Scientist: The target is an Asp23/Gls24 family envelope stress response protein from Nocardiopsis, possibly just one domain: MNPSRGSSEADASRPDGGAGSADASTGAEEGHRRERTAREIADRVRGLSDVADLSAGAFRTITTFTPGDRIEGVAVREDDVAIGVVLRCGRPIPEVAAEIRALVAPMAPGRRVDVSVEDVVADVPDRA

The starting binder is an antibody Fv, with heavy (HC) and light (LC) chains each numbered sequentially: VH: EVQLVESGGGLIQPGGSLRLSCAASGFIFYIASFSWVRQAPGKGLEWVSVIDSDSNSLYADSVKGRFTISRDNSKNTLYLQMSSLRAEDTAVYYCARELKSRLIYWGQGTMVTVSS VL: DIQMTQSPFTLSASVGDRVTITCRASQSISNYLNWYQQKPGKAPKLLIYAASSLYSGVPSRFSGSESGTDFTLTISSLQPEDFATYYCQQTESNPPTFGQGTKVEIK

The two are predicted to dock like this:
């Protein structure tokens, strides 16, 4: 997956835009921010030894779209972050899911983190 | 060893109802997603429905409103409730384990024949 | 719905032949394309996913490729166990649709 590098094409806003104000010019920046957050989350979750791969789920809804591509297995929404994973066999699923939630929570403050375990495999993940 | 075993097929008249079952073993059922795929005699494969681990489901337009996919995690069993059956529903029905939009394990199928 | 058009419907070949099966999508599907093999009286088996990745246990004589909306399954040297029907399936969007199948028969 090739991450987008075109996110800084237009800087029409500042980070401090005022609370409660609707600002149409920040819609594009919000999209770029969610994309960067999703990519960072995907990279960190893939790095966990118990995670074999990411998964968009049976309905492909756990996805973040980028220009020309997509990030499968992470969806950053207004009030939540959804993460779909394929785990390696070994540790109890609830323990690993809690660890993923704890890892991701500081990367998306103010959002609840939902982890969906899509499979447990004994062998090398197919993403390699 | 992964196994998926369909049952409940048979001969039924148009307008009738039938429930297919798919007994699964060899993997953790409650986290898995499943699809039903059918194949009319001498014809190709047609996707019918999918269910995820939270029991959210989608259906092909040809069966929407007539078929219901469901699961019972306590019995490791997937179901397809079929109603208002038509001649064009005649097919072998396969259950399949879905992972990352791939049908990685398939049962051997159960035949449904809808004939007056 | 995305239509998947396979060609040919039937192909006659001898053991050792190089066999090529084509599947065309009615619109862009990126690499979200699976290939399945089905022998008579049996359930299908997954061969290739993501257009070109071999599923576990699939012999290396099978390969997949893509060019735009055209997808190709190739068997480099046909073996007796490869006489079967082959289906493509797109998974870019719901509903995931299959091609109509290509039957590979003994010449």
């Amino acid at each position: 997956m090739n991450p987008s590098r075109g996110s800084s094409e237009a800087d029409a806003s500042r980070p401090d835009g005022g609370a409660g104000s609707a600002d149409a010019s920040t819609g594009a920046e919000e999209g770029h921010r969610r994309e960067r957050t999703a990519r960072e989350i995907a990279d960190r979750v893939r790095g966990l030894s118990d995670v074999a791969d990411l998964s968009a789920g049976a309905f492909r809804t756990i996805t973040t779209f980028t220009p020309g591509d997509r990030i499968e297995g992470v969806a950053v929404r207004e009030d939540d972050v959804a993460i779909g994973v394929v785990l390696r066999c070994g540790r109890p699923i609830p323990e690993v899911a809690a660890e993923i939630r704890a890892l991701v929570a500081p990367m998306a403050p103010g959002r609840r983190v939902d982890v969906s375990v899509e499979d447990v495999v004994a062998d090398v993940p197919d993403r390699a | 060893e992964v196994q998926l075993v369909e049952s409940g097929g048979g001969l039924i008249q148009p307008g009738g109802s039938l429930r297919l079952s798919c007994a699964a073993s060899g993997f953790i059922f409650y986290i898995a997603s499943f699809s039903w795929v059918r194949q009319a005699p001498g014809k190709g494969l047609e996707w019918v429905s999918v269910i995820d681990s939270d029991s959210n489901s989608l259906y092909a337009d040809s069966v929407k409103g007539r078929f219901t996919i469901s699961r019972d995690n306590s019995k490791n069993t997937l179901y397809l409730q079929m109603s208002s059956l038509r001649a064009e529903d005649t097919a072998v029905y396969y259950c399949a384990r879905e992972l990352k939009s791939r049908l990685i394990y398939w049962g051997q199928g159960t035949m449904v024949t809808v004939s007056s | 719905d995305i239509q998947m058009t396979q060609s040919p419907f039937t192909l006659s070949a001898s053991v050792g032949d190089r066999v090529t099966i084509t599947c065309r999508a009615s619109q862009s599907i990126s690499n979200y394309l699976n290939w399945y093999q089905q022998k008579p009286g049996k359930a299908p088996k997954l061969l290739i996913y993501a257009a070109s990745s071999l599923y576990s246990g699939v012999p290396s004589r099978f390969s997949g490729s893509e060019s735009g909306t055209d997808f190709t399954l190739t068997i480099s040297s046909l073996q007796p166990e490869d006489f079967a029907t082959y289906y493509c399936q797109q998974t870019e969007s719901n509903p995931p649709t299959f091609g109509q199948g290509t039957k590979v028969e003994i010449k």

Where does it sit?

Colleague: Against target strands bearing Asp53, Arg70, Glu72 and Val117 to Val120, a loop including Phe59 and Arg60, and helical Ile93. The structures and binding effects are a model's presumably sensible estimates, not measurements. Each mutant is compared with the reference, the best design so far.

Scientist: HC Ser33 in CDR-H1 grazes target Ala58 and Glu118. What does Ser33→Leu do?

Colleague: It is predicted to be strongly deleterious. No reliable pose emerges, perhaps because leucine needs more room than this spot offers.

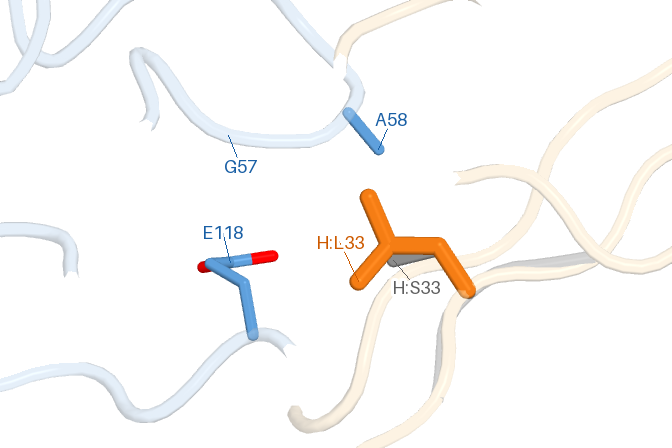
HC Ser33→Leu overlaid on the reference pose near target Gly57, Ala58 and Glu118, with the old side chain gray, the new orange and target residues blue. The close-ups each come from a single predicted structure, whose polar contacts are dashed; the text follows the consensus of the predictions, so the two can differ.

Scientist: HC Asp52 rests against target Phe59, and LC Glu92 forms a salt bridge with target Arg70. What about Asp52→Pro with Glu92→His?

Colleague: The pair comes out far behind in the prediction, with no dependable placement. Proline might distort CDR-H2 and histidine gives up the negative charge, but neither can be singled out.

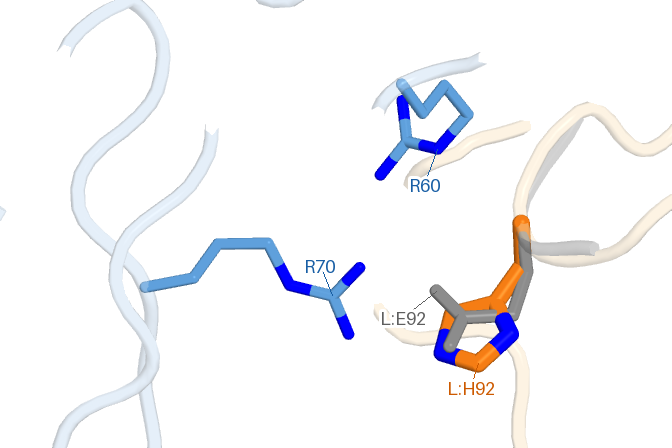
LC Glu92→His overlaid on the reference pose near target Arg60 and Arg70.

Scientist: HC Lys100 in CDR-H3 pairs with target Asp53 and touches Ser55. Suppose we reverse its charge with Lys100→Glu?

Colleague: That is predicted to be deleterious. The pose becomes uncertain, plausibly because glutamate and Asp53 repel each other.

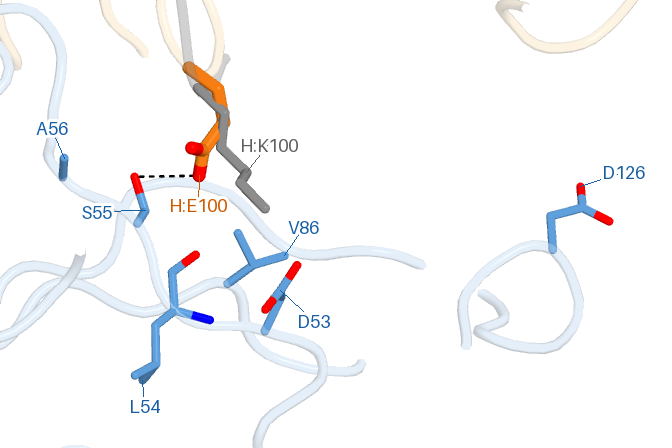
HC Lys100→Glu near target Asp53, Leu54 and Ser55.

Scientist: HC Leu58 also lies against target Phe59. How does Leu58→Pro fare?

Colleague: It falls far behind in the prediction, and the model cannot dock it convincingly. Proline probably disturbs the backbone while removing a hydrophobic partner for the ring.

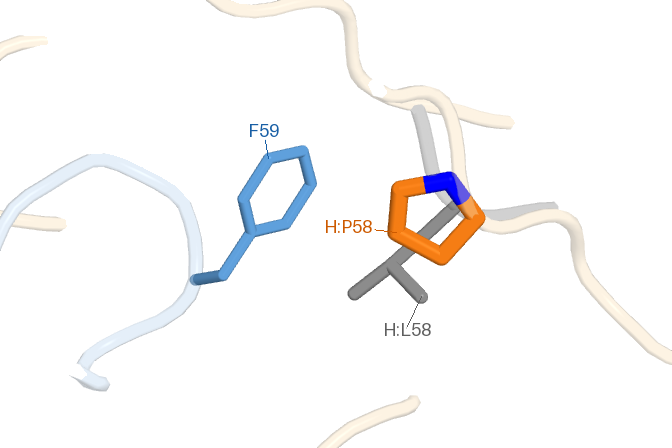
HC Leu58→Pro beside target Phe59.

Scientist: HC Ile31 covers target Ile93, Val117, Asp119 and Val120. And Ile31→Gln?

Colleague: The prediction is neutral, so the reference stays. Glutamine touches the same residues, and HC Leu99 gains contact with target Val86. This largely hydrophobic patch apparently accepts a polar tip.

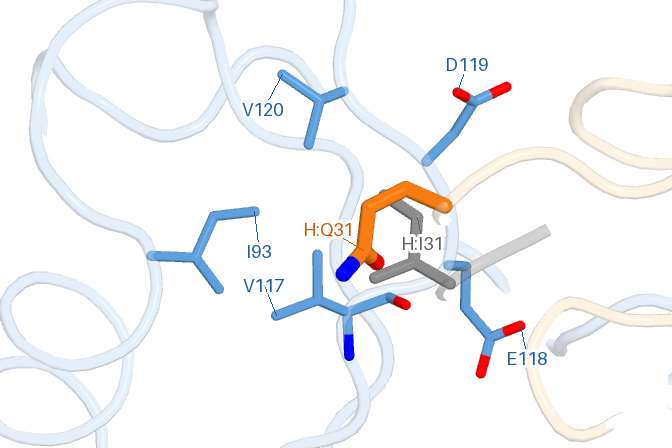
HC Ile31→Gln with target Ile93, Val117, Asp119 and Val120.

Scientist: HC Ser101 in CDR-H3 only brushes target Arg60. What happens with Ser101→His?

Colleague: It is predicted to be beneficial and becomes the reference. Histidine lies against target Ala58 and Arg60, hydrogen bonding to Arg60 and the Gly57 backbone. Its polar ring seems to span a gap that serine leaves open.

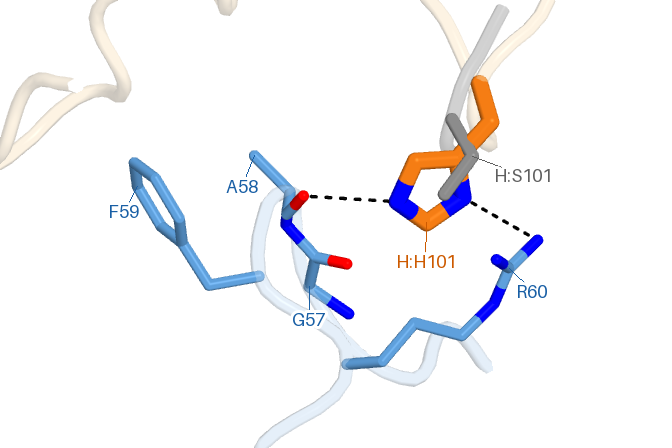
HC Ser101→His with target Gly57, Ala58, Phe59 and Arg60.

Scientist: LC Thr91 in CDR-L3 hydrogen bonds through its backbone to target Arg60. What about Thr91→Leu?

Colleague: This mutant comes out behind in the prediction. The bond survives and HC Ile31 gains contact with target Ile93, so the contacts don't explain the loss.

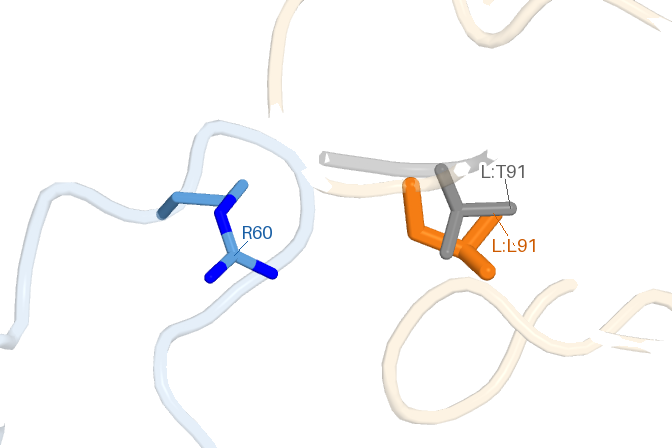
LC Thr91→Leu beside target Arg60.

Scientist: LC Glu92 has its salt bridge to target Arg70 and a backbone hydrogen bond to Arg60. How about Glu92→Trp?

Colleague: The predicted benefit is large, making this the reference. Tryptophan lies against target Asp69 and Arg70, with a backbone hydrogen bond to Arg70, while HC Ile31 picks up target Val117. A broad ring along the arginine may be worth more than an exposed salt bridge, and it removes a negative charge near Asp69.

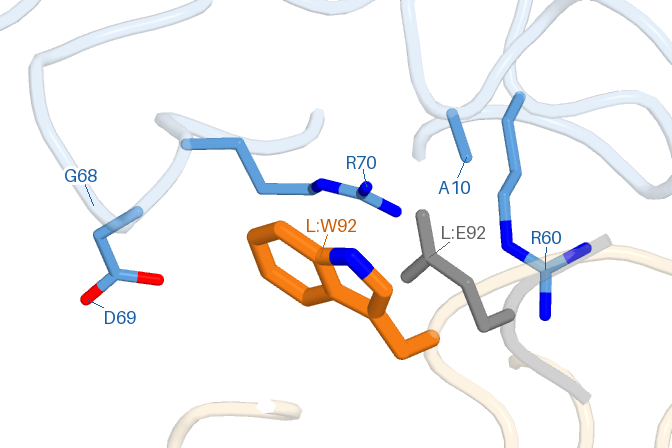
LC Glu92→Trp with target Arg60, Gly68, Asp69 and Arg70.

Scientist: HC Ile31 now touches target Val117, Asp119 and Val120. LC Tyr32 in CDR-L1 contacts target Arg70 and hydrogen bonds to Glu72. What if we combine Ile31→Tyr and Tyr32→Arg?

Colleague: Together they come out ahead in the prediction, and both enter the reference. Tyr31 reaches target Ile93 as well, and Arg32 forms salt bridges with target Asp69 and Glu72. The pose shifts, and HC His101 loses a hydrogen bond to the target's Ala58 backbone. Wider coverage and complementary charge could each help, but their shares are unknown.

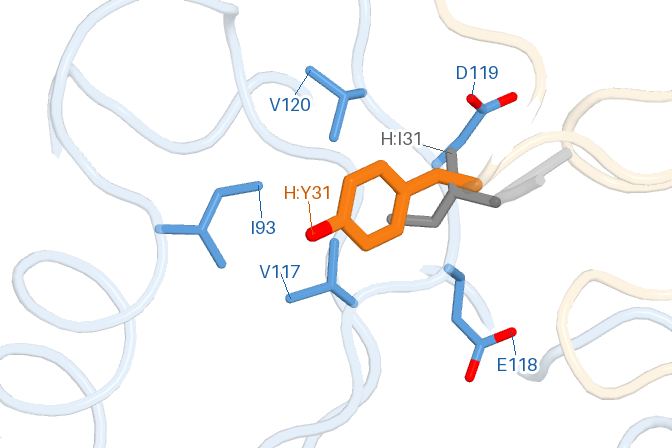
HC Ile31→Tyr with target Ile93, Val117, Asp119 and Val120.

Scientist: HC Asn56 in CDR-H2 sits against target Phe59. What does Asn56→Lys do?

Colleague: It is predicted to be neutral and isn't kept. Lysine still meets Phe59, although HC Leu58 loses contact with the ring. The added charge has no evident partner.

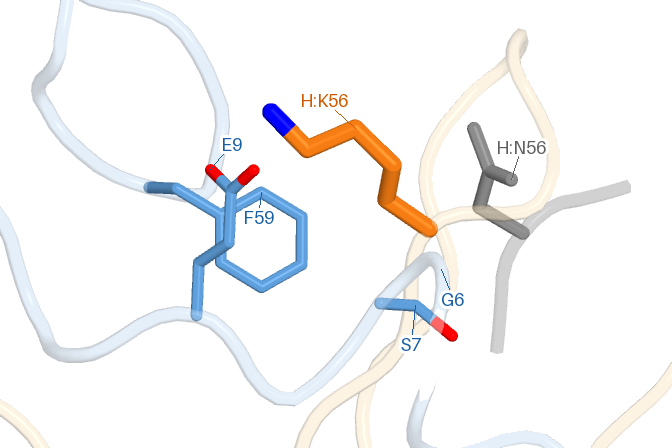
HC Asn56→Lys near target Phe59, Gly6, Ser7 and Glu9.

Scientist: HC Ser33 is just within reach of target Ala58. And Ser33→Ile?

Colleague: The prediction puts it behind. Isoleucine presses against Ala58 and the pose moves. Taken with leucine, this suggests that bulky hydrophobic side chains crowd the spot.

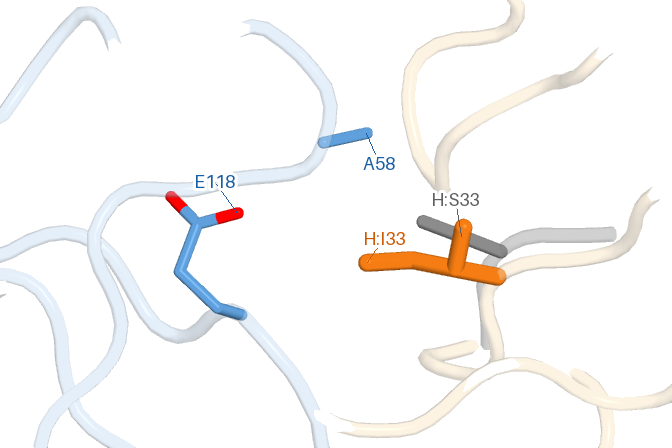
HC Ser33→Ile near target Ala58 and Glu118.

Scientist: Back at HC Asn56, against target Phe59, how does Asn56→Val compare?

Colleague: It comes out level in the prediction, leaving the reference unchanged. Valine keeps the contact, so Phe59 seems to accept quite different neighbors here.

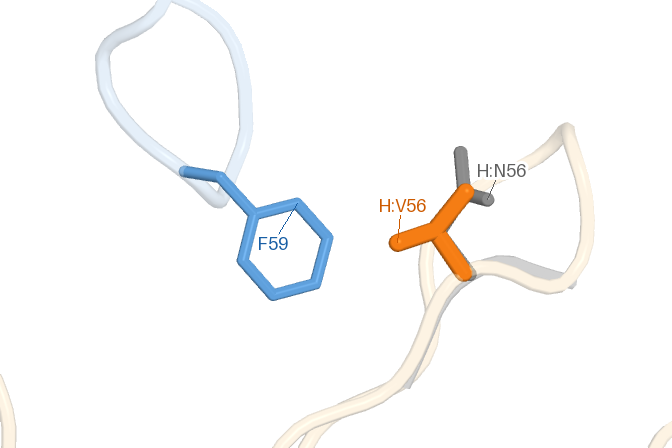
HC Asn56→Val beside target Phe59.

Scientist: HC Tyr105 in CDR-H3 has no persistent contact with the target. What about Tyr105→Val?

Colleague: The predicted effect is neutral, and tyrosine stays. The pose shifts, but valine makes no lasting contact either, which probably explains the indifference.

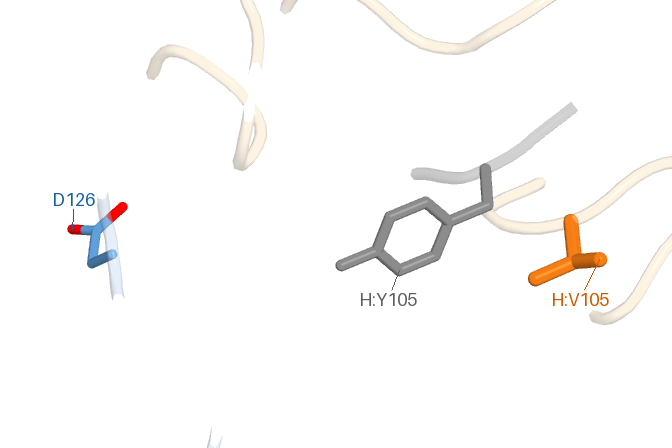
HC Tyr105→Val shown with target Asp126.

Scientist: HC Ile28 touches target Val120, and HC Val50 touches target Phe59. How do Ile28→Leu and Val50→Thr fare together?

Colleague: They tie with the reference in the prediction, and neither is retained. Both contacts persist, and HC His101 regains its hydrogen bond to the target's Ala58 backbone. Similar sizes probably preserve the fit, though opposing effects could cancel.

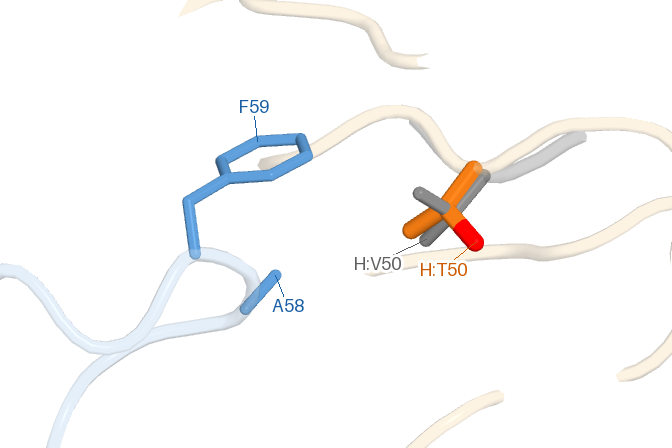
HC Val50→Thr near target Ala58 and Phe59.

Scientist: HC Lys100 now lies along target Asp53 and Leu54, with a salt bridge to the former and a hydrogen bond to the latter's backbone. What does Lys100→Val do?

Colleague: It is predicted to be neutral, so lysine remains. Valine only skims target Asp53, Leu54, Ser55 and Val86, but HC Arg102 takes over the salt bridge and HC Leu99 gains target Val121. That compensation may explain why losing the charge is tolerated here, whereas reversing it earlier was not.

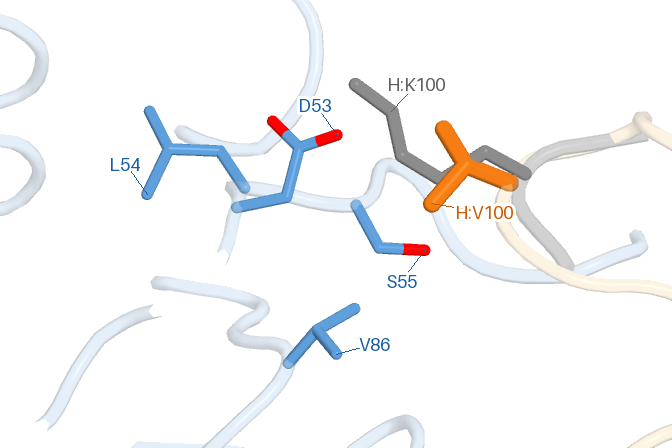
HC Lys100→Val with target Asp53, Leu54, Ser55 and Val86.

Scientist: Which design is best overall?

Colleague: The one carrying HC Ile31→Tyr and Ser101→His with LC Tyr32→Arg and Glu92→Trp. It comes out far ahead of the start in the prediction, with a confidently modelled interface: VH: EVQLVESGGGLIQPGGSLRLSCAASGFIFYYASFSWVRQAPGKGLEWVSVIDSDSNSLYADSVKGRFTISRDNSKNTLYLQMSSLRAEDTAVYYCARELKHRLIYWGQGTMVTVSS VL: DIQMTQSPFTLSASVGDRVTITCRASQSISNRLNWYQQKPGKAPKLLIYAASSLYSGVPSRFSGSESGTDFTLTISSLQPEDFATYYCQQTWSNPPTFGQGTKVEIK

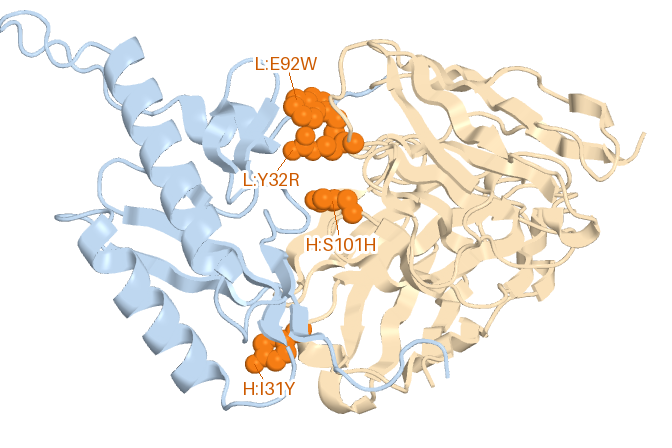
The final complex, with the target pale blue, the binder pale orange and side chains that differ from the start as orange spheres.

Scientist: So what does this target want from a binder?

Colleague: The predictions favor a broad aromatic at LC 92 against target Asp69 and Arg70, and a hydrogen-bonding ring at HC 101 along the Gly57 to Arg60 loop. As a pair, they also favor tyrosine at HC 31 over the Ile93 and Val120 patch and arginine at LC 32 facing Asp69 and Glu72.

Target Asp119 is met by HC Arg97, and Asp53 by a positive charge in CDR-H3, apparently from either position 100 or 102. Target Phe59 is cradled by HC 50, 52, 56 and 58, of which 56 accepts varied side chains.

The predictions favor keeping HC 33 small and LC 91 as threonine rather than leucine, and avoiding glutamate at HC 100 and proline at HC 58.